Client: My target is a bacterial YecA family protein. The site mixes hydrophobic patches with many acidic side chains, so a binder must cover the former without leaving the latter short of polar partners.

The target sequence is: MLTTDQMPDYQRLEKLLGTMSADMGASELHGVISGLICAGSAEAPVDWIAAFIEAWPEGDLLAQETREMIGQLYYAARHQITQEELTFMPLLPEDDEAISTRAKALSEWCEGYLYGLGLAGVTEQMLSGDSKEAIQDLAHFTRLDYDQLESGEATEVAYVELQEFLKVVTLLMWEELFEIRGESNADE

The starting minibinder is: SRLEKILKSLADLIERTEEAINEFEKNQDKGDKDSQLMDLLKFVLERLKNLYDEYLPIYIERVISSN

Folding the sequences together gives this model.
């Protein structure tokens, strides 16, 4: 009974997505799902996932494992974004990966998140001024040159601060976009 | 409340980001690559402060409204 939300293993999901010839990796996928949760209808992330995996062969054990990991990803993201406790974090490579690899994955997460918001119909006119600027920051992060990053304490600190920034932006977007989602939150 | 926890997280993150910037400035004799990381942290700090300033009044209004 002492289970917590757990994200799927990053490295395994990344490998399986590659095996399935998916168009995006684990970090970008988590971004898309998170944006859809923040701004879409209750069905939007599930419907999108169904389309994303539709072409994968039935009876293939790797395809089945990948579908199950994406389901786990969705459940973890939904729970972490909507619950009282602040446990949400972007799904990113492990800390022992090269800083350039981790930063690129963070950029891909941002691309996915913005794409998910767009699928849900979010426009800049729907956002407060500071939320609009935060979203523009995420777009800026996708354009940074990560190949020149060197390992070091300063770079590691900046990476951590960016992760925390993405966490806070995601949680605040969920709070702000409540009415756009069109959900009944008064399930009396 | 969740918003209260988010505001506390924002305040903590602002403080940590300020400390990181201060440490960079104390040890600054470096070239442009340290400048890019410094600019990034300052960019994030400004946004965090603006988000905090936006949501603090919203939280206070919710507290007042709930008694």
């Amino acid at each position: 009974m002492l289970t917590t939300d757990q994200m799927p293993d990053y490295q395994r999901l990344e490998k399986l997505l590659g095996t399935m010839s998916a168009d995006m990796g684990a970090s970008e996928l988590h971004g898309v799902i998170s944006g859809l949760i923040c701004a879409g209808s209750a069905e939007a992330p599930v419907d999108w996932i169904a389309a994303f995996i539709e072409a994968w062969p039935e009876g293939d054990l790797l395809a089945q494992e990948t579908r199950e990991m994406i389901g786990q990803l969705y459940y973890a993201a939904r729970h972490q974004i909507t619950q009282e406790e602040l446990t949400f974090m972007p799904l990113l490579p492990e800390d022992d990966e090269a800083i350039s690899t981790r930063a690129k994955a963070l950029s891909e997460w941002c691309e996915g998140y913005l794409y998910g918001l767009g699928l849900a119909g979010v426009t800049e006119q729907m956002l407060s001024g500071d939320s609009k600027e935060a979203i523009q920051d995420l777009a800026h992060f996708t354009r940074l040159d990560y190949d020149q990053l060197e390992s070091g304490e300063a770079t590691e600190v900046a990476y951590v601060e960016l992760q925390e920034f993405l966490k806070v932006v995601t949680l605040l977007m969920w709070e702000e976009l409540f009415e756009i989602r069109g959900e009944s939150n008064a399930d009396e | 409340s969740r918003l209260e926890k988010i505001l506390k997280s924002l305040a903590d993150l602002i403080e940590r980001t300020e400390e990181a910037i201060n440490e960079f400035e104390k040890n600054q004799d470096k070239g442009d690559k340290d400048s890019q990381l410094m600019d990034l942290l300052k960019f994030v700090l400004e946004r965090l402060k603006n988000l905090y300033d936006e949501y603090l009044p919203i939280y206070i209004e919710r507290v007042i409204s709930s008694n």

Consultant: The binder lays two helices across that surface. All structures and outcomes here come from computation, not from measured binding. Each design is compared with the parent, the best design so far.

Client: On the binder, take glutamine 36 to lysine and arginine 62 to valine. Gln36 has no steady contact, while Arg62 pairs with target Glu175. Is this likely to harm binding?

Consultant: Yes, it is predicted to be harmful. Neither new residue holds a contact, so the lost salt bridge is the likely cost.

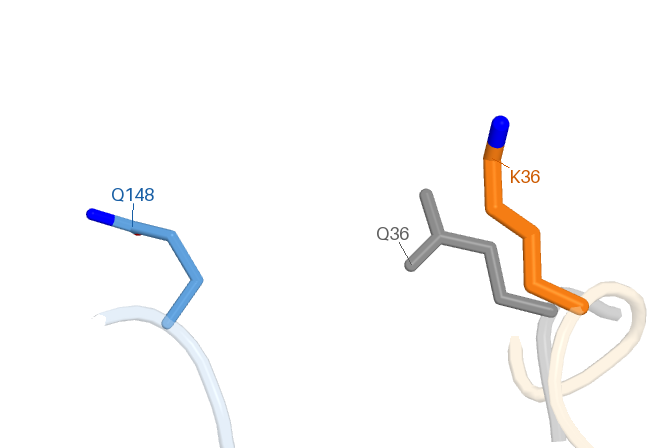
Glutamine 36 to lysine near target Gln148, with the old side chain gray, the new one orange and target residues blue. Dashes in these pictures mark polar contacts in a single prediction; some don't hold up in repeat predictions, and the text doesn't count them.

Client: Consider serine 1 to histidine, leucine 10 to tyrosine, lysine 33 to isoleucine and leucine 41 to methionine. On the target, these respectively graze Glu84, touch Val168, pair with Glu150, and rest against Ala158 and Glu161. Do the mutations reduce affinity?

Consultant: Yes, predicted affinity falls sharply. No reliable binding arrangement emerges, so contacts cannot identify the cause.

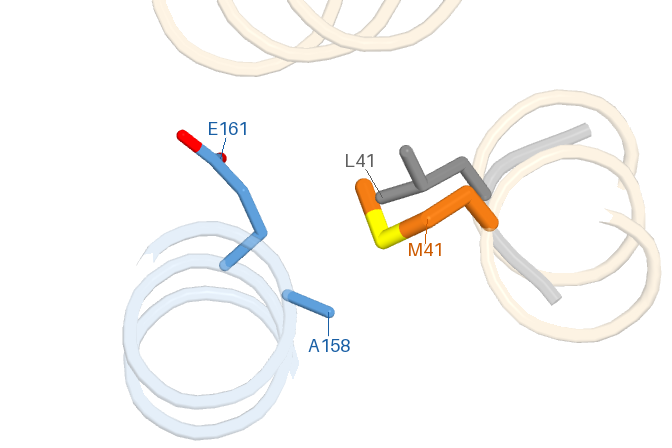
Leucine 41 to methionine, with target Ala158 and Glu161.

Client: Take leucine 37 to asparagine and asparagine 50 to lysine. Leu37 touches target Ala154 and Thr155; Asn50 brushes target Asp130 and Glu133. True or false: this binds less well than the parent.

Consultant: False; it should bind about as well, by prediction. Asn37 hydrogen-bonds to target Thr155 and Lys50 pairs with target Glu133, but packing losses elsewhere may offset that. The parent stays.

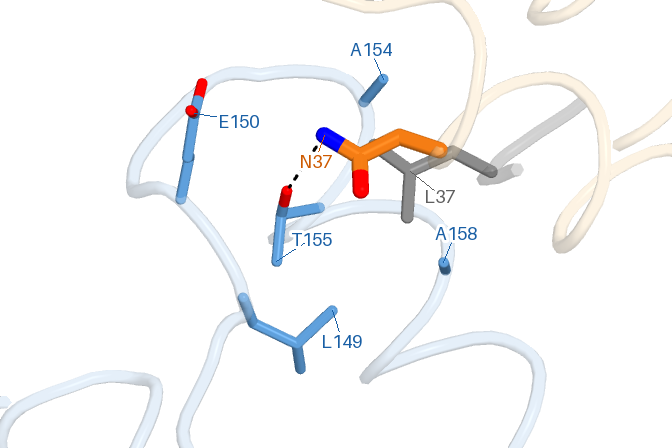
Leucine 37 to asparagine, with target Ala154 and Thr155.

Client: What about leucine 10 to arginine, leucine 13 to tyrosine, lysine 33 to phenylalanine and phenylalanine 43 to tyrosine? Their target partners are, in order, Val168, Glu164, Glu150, and Asp137 with Phe141. Better binder or worse?

Consultant: A worse one, as modelled. Tyr13 keeps its partner and Tyr43 hydrogen-bonds to target Asp137, but Arg10 and Phe33 lose theirs. The binder shifts, loosening its Arg2. Lost packing and charge pairing may both contribute.

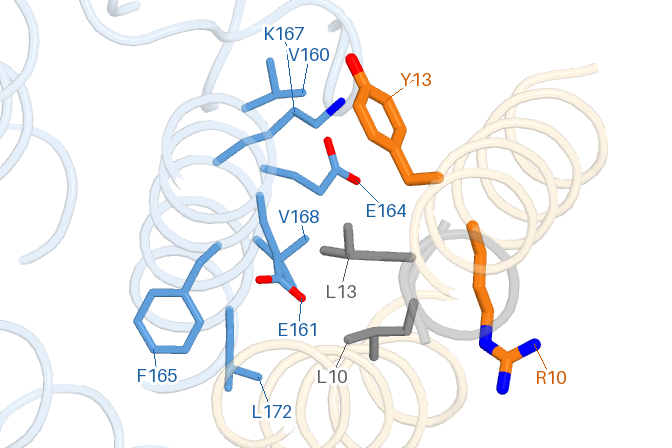
Leucine 13 to tyrosine and leucine 10 to arginine, with target Glu164 and Val168.

Client: How does leucine 13 to serine, alone, change affinity? The leucine lies against target Glu164.

Consultant: Predicted affinity is about unchanged, so it is not kept. Ser13 hydrogen-bonds to target Glu161 while binder Thr17 stops doing so, which looks like an even trade.

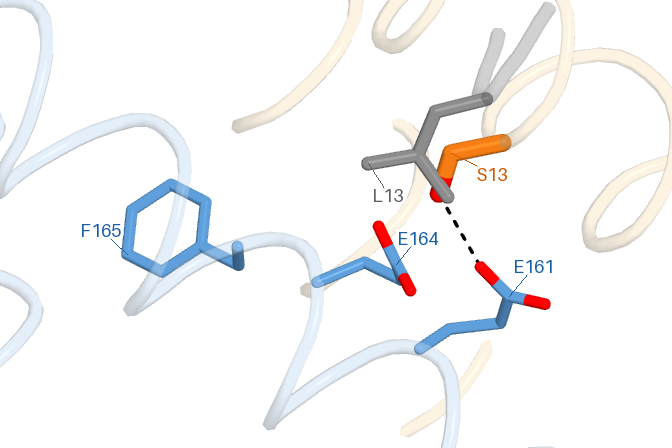
Leucine 13 to serine, with target Glu161 and Glu164.

Client: Binder Val44 touches target Phe165. What does valine 44 to leucine do to recognition?

Consultant: Modelled recognition looks essentially the same. Leucine also reaches target Phe141, Glu161 and Leu162, so there seems to be room for it, without a reward. Valine stays.

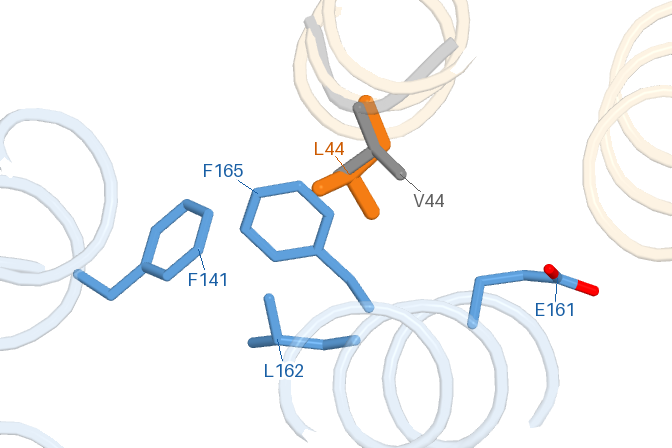
Valine 44 to leucine, with target Phe141, Leu162 and Phe165.

Client: Are asparagine 50 to leucine and glutamate 54 to leucine likely to be harmful? Asn50 skims target Asp130 and Glu133. Glu54 hydrogen-bonds to target Ser128, close to the target's acidic Asp130 and Glu176.

Consultant: Yes, the predicted harm is large. Leu54 still touches target Asp130, but the hydrogen bond goes, and binder Arg47 and Leu51 lose some packing. This polar patch probably suits hydrocarbon poorly, even with the like charge removed.

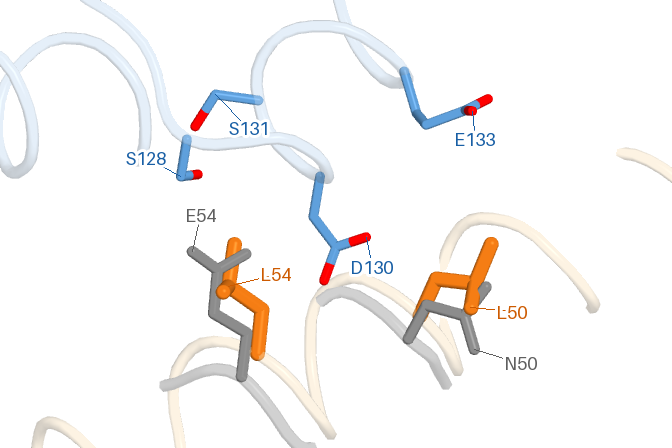
Glutamate 54 to leucine and asparagine 50 to leucine, with target Ser128, Asp130 and Glu133.

Client: Does arginine 47 to histidine reduce affinity? The arginine forms salt bridges with target Glu133 and Asp137 and lies along target Ala134 and Phe165.

Consultant: Yes, it reduces computed affinity. Histidine keeps much of the packing and hydrogen-bonds to target Asp137, but the salt bridges vanish. Shorter and mostly uncharged, it probably cannot serve both acids.

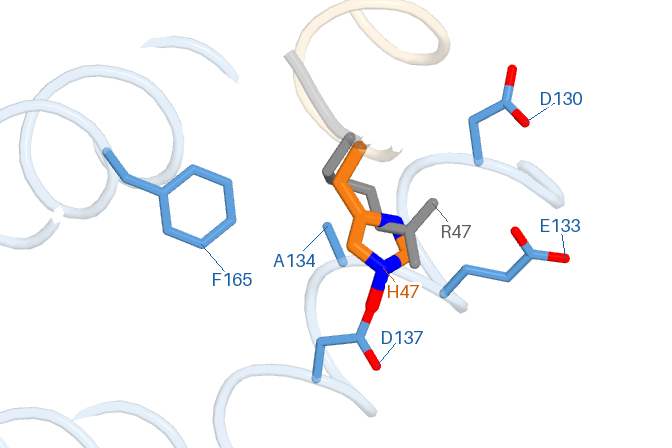
Arginine 47 to histidine, with target Glu133, Asp137 and Phe165.

Client: Now combine arginine 2 to leucine with valine 44 to leucine, beside target Phe165. Arg2 hydrogen-bonds to the target backbone at Ile81 and Gln83, and engages target Glu84 and Glu175. True or false: binding falls below the parent's.

Consultant: True, it is expected to bind less well. Leu2 merely rests on target Glu84. Since the mutation at 44 is neutral alone, losing Arg2's polar contacts is the likelier cause.

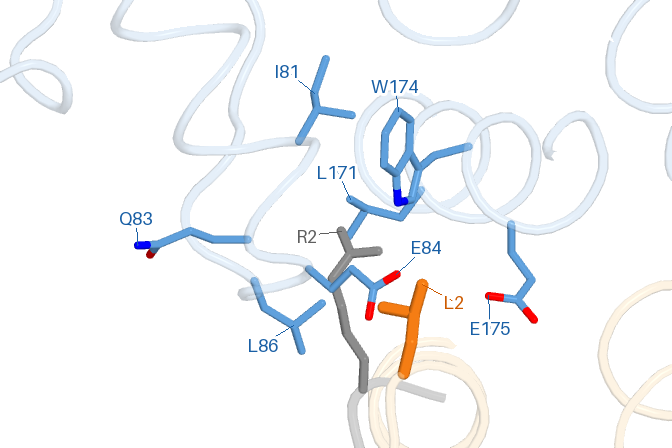
Arginine 2 to leucine, with target Ile81, Gln83, Glu84 and Glu175.

Client: At that same Arg2, try arginine 2 to lysine, plus glutamate 19 to arginine, where there is no steady contact. Better or worse?

Consultant: Neither; predicted binding stays comparable, and the parent stands. Lys2 keeps the backbone hydrogen bonds without the salt bridge to target Glu175, suggesting that those bonds matter more. Arg19 finds no partner.

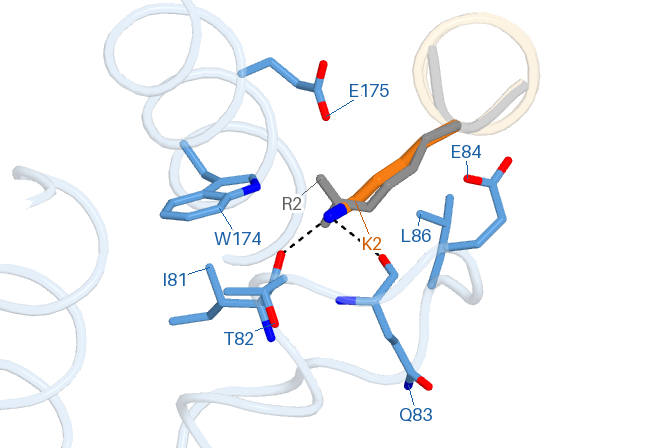
Arginine 2 to lysine, with target Ile81, Gln83 and Glu175.

Client: Binder Tyr55 touches target Leu172 and hydrogen-bonds to target Glu176. How does tyrosine 55 to tryptophan change affinity?

Consultant: It is predicted to raise it, and this design becomes the parent. Trp55 gives up the hydrogen bond but spreads over target Leu172, Glu175 and Glu176. The larger ring probably covers the leucine and the glutamates' carbon stems better.

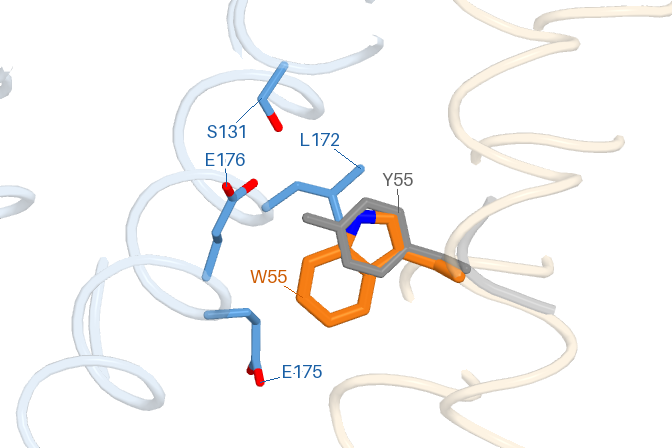
Tyrosine 55 to tryptophan, with target Leu172, Glu175 and Glu176.

Client: Help me understand how glutamate 54 to glutamine affects recognition. Glu54 still bonds to target Ser128, near target Asp130 and Glu176.

Consultant: Recognition looks much the same in the prediction, so Glu54 stays. Glutamine keeps that bond and adds one to target Glu176. Given the earlier leucine pair, polarity may matter more here than charge.

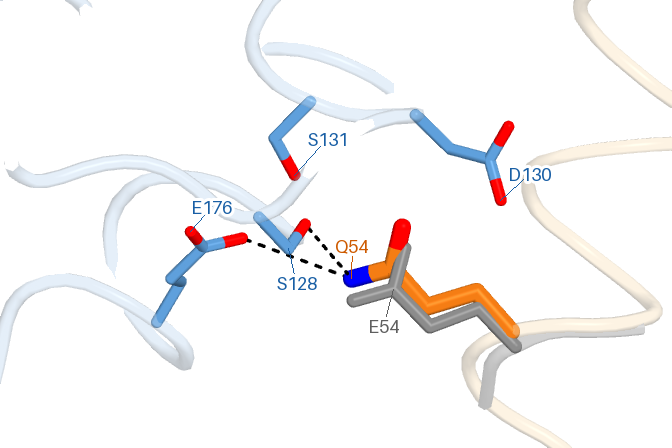
Glutamate 54 to glutamine, with target Ser128, Asp130 and Glu176.

Client: Consider arginine 2 to lysine, serine 9 to tyrosine, threonine 17 to serine and asparagine 50 to lysine. On the target, these respectively hold the Ile81 region and Glu175, graze Leu86, hydrogen-bond to Glu161, and touch Asp130. Is harm likely?

Consultant: No, a benefit is predicted, and all four enter the parent. Tyr9 lies across target Leu86, Lys167 and Val168 and hydrogen-bonds to target Glu164. Lys2 keeps the backbone bonds, Lys50 pairs with target Glu133, and Ser17 loses its hydrogen bond. The added ring and salt bridge may help, but no mutation is isolated.

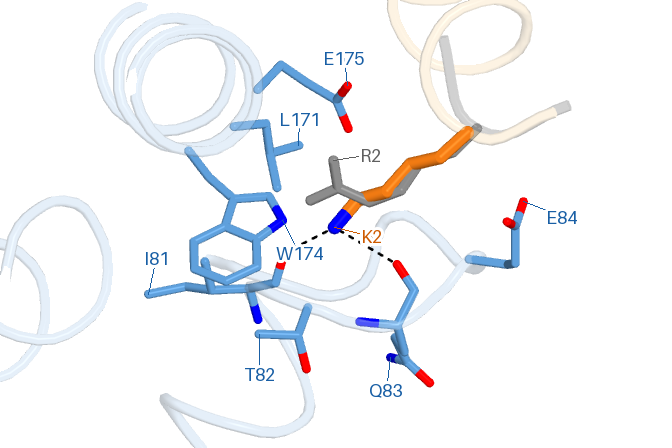
Arginine 2 to lysine, with target Ile81, Gln83 and Glu84.

Client: Do alanine 20 to aspartate and leucine 40 to glutamate reduce affinity? Ala20 hardly reaches target Val157, and Leu40 sits against target Phe141.

Consultant: No, they raise the computed affinity, and both are carried forward. Glu40 hydrogen-bonds to target His140 while its stem meets target Phe141, Leu144 and Leu162. Asp20 touches target Val157 and Glu161, despite the latter's like charge. Local fit may outweigh repulsion, though the two contributions cannot be separated.

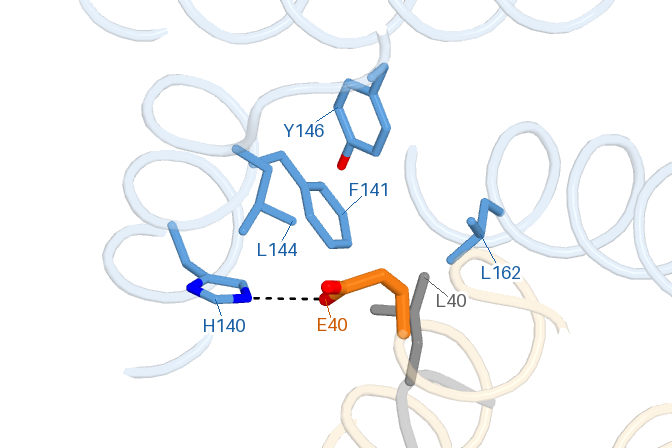
Leucine 40 to glutamate, with target His140, Phe141, Leu144 and Leu162.

Client: Binder Leu37 now nestles among target Ile99, Tyr146, Leu149, Thr155, Tyr159 and Leu162. True or false: with leucine 37 to serine, binding no longer matches the parent's.

Consultant: True, modelled binding weakens. Serine touches target Ala154 and hydrogen-bonds to target Thr155, but vacates the hydrophobic pocket. Asparagine is probably tolerated in the earlier design because that parent's leucine is not seated so deeply.

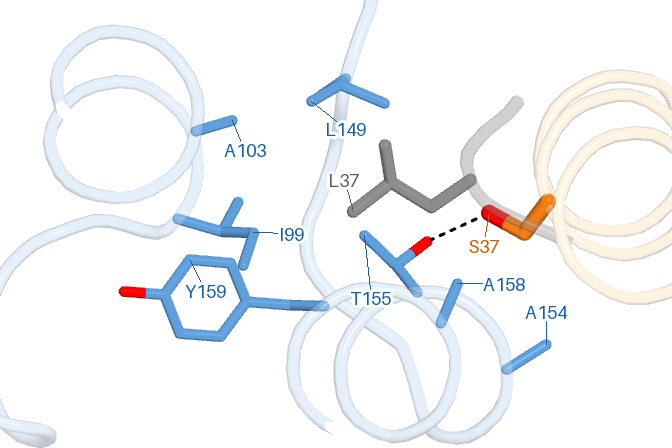
Leucine 37 to serine, with target Ile99, Leu149, Thr155 and Tyr159.

Client: Take lysine 5 to arginine, tyrosine 9 to lysine, leucine 10 to isoleucine and arginine 16 to tyrosine. Lys5 pairs with target Glu84 and Glu85, Tyr9 spans target Leu86 and Val168, Leu10 touches that valine, and Arg16 pairs with target Glu164. Better or worse?

Consultant: Neither; the prediction is comparable, so the parent remains. Arg5 keeps the bridge to target Glu84, Ile10 keeps its packing, and Tyr16 makes little contact. Lys9 takes over pairing with target Glu164, perhaps compensating for the losses.

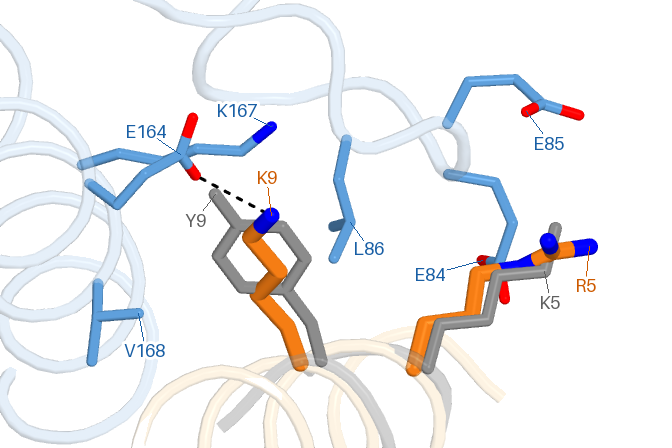
Tyrosine 9 to lysine and lysine 5 to arginine, with target Glu84, Leu86 and Glu164.

Client: How do arginine 16 to glutamine, leucine 37 to phenylalanine, leucine 41 to glutamine and phenylalanine 43 to tyrosine change affinity? Their target partners are, in order, Glu164, the hydrophobic pocket, Ala158 with Glu161, and Asp137 with His140.

Consultant: They are expected to lower it greatly. Gln16 loses the salt bridge, and Phe37 stays at the pocket but misses target Ile99. Gln41 and Tyr43 hydrogen-bond to target Glu161 and Asp137 respectively, apparently without compensating. The contacts do not fully explain so large a drop.

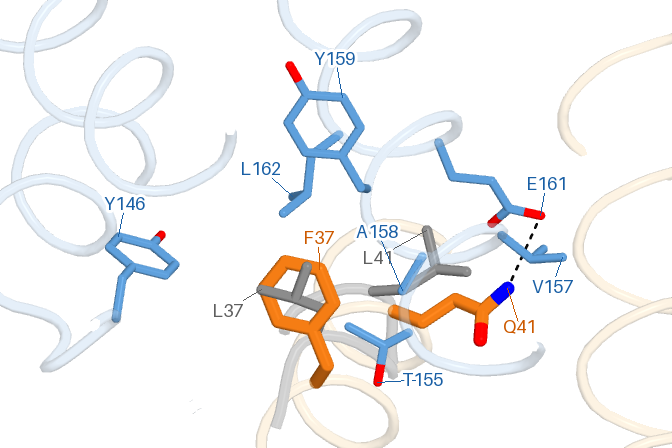
Leucine 37 to phenylalanine and leucine 41 to glutamine, with target Tyr146, Tyr159 and Glu161.

Client: What happens to recognition with lysine 2 to tyrosine, isoleucine 6 to phenylalanine, arginine 16 to methionine and lysine 33 to glutamine? Lys2 bonds to the target backbone at Ile81 and Gln83, as Lys33 does at Ser151. Ile6 touches target Leu86, Leu171, Leu172 and Glu175, and Arg16 pairs with target Glu164.

Consultant: Predicted recognition suffers badly. Phe6 still meets the leucines, but those backbone bonds and the salt bridge disappear, and binder Lys5 and Tyr9 slip off target Leu86. Losing several polar anchors together is a plausible cause.

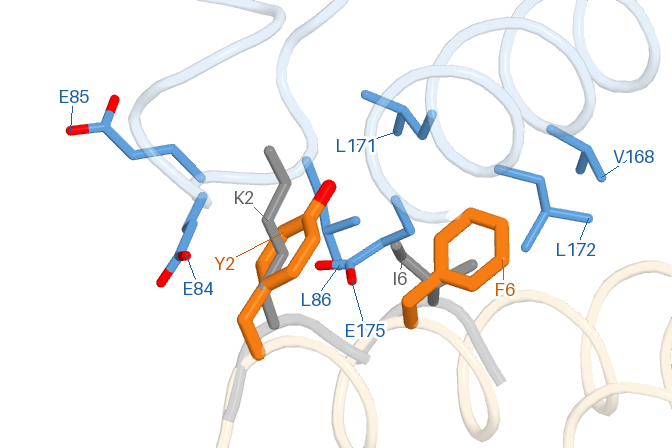
Lysine 2 to tyrosine and isoleucine 6 to phenylalanine, with target Glu84, Leu86 and Leu171.

Client: Which design comes out best overall?

Consultant: The parent that gains Asp20 and Glu40, which also carries Lys2, Tyr9, Ser17, Lys50 and Trp55. It is predicted to bind far better than the start, with a confidently modelled interface.

Its sequence is: SKLEKILKYLADLIERSEEDINEFEKNQDKGDKDSQLMDELKFVLERLKKLYDEWLPIYIERVISSN

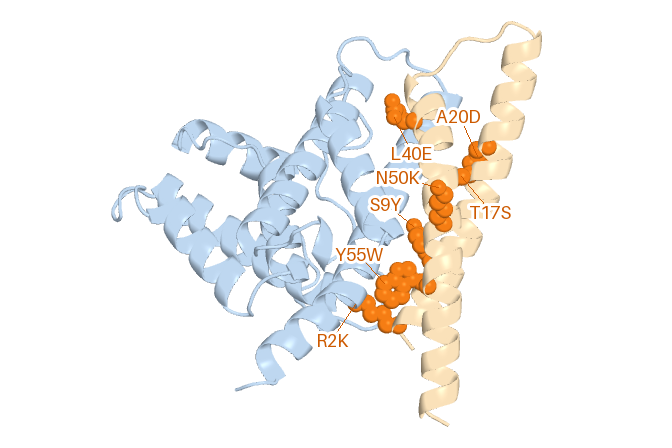
The whole complex, with the target pale blue, the binder pale orange and side chains that differ from the start as orange spheres.

Client: So what does this target want from a binder?

Consultant: On the binder's first helix, the predictions favor lysine or arginine at 2 to bond with the target backbone, and hydrophobic residues at 6 and 10 against the target's leucines and Val168. Tyr9 fits alongside, with a positive residue at 16 or 9 pairing with target Glu164.

On the second helix, they favor leucine at 37 for the pocket, arginine at 47 for target Glu133 and Asp137, and tryptophan at 55 over target Leu172; single mutations support each. Glutamate at 40 beside target His140 is favored together with Asp20. Position 44 accepts valine or leucine, 54 accepts glutamate or glutamine, and Arg62 seems worth keeping for target Glu175.

They disfavor swapping polar anchors for hydrophobic side chains, or giving up a filled pocket for a hydrogen bond. Extra contacts alone do not reliably improve predicted binding.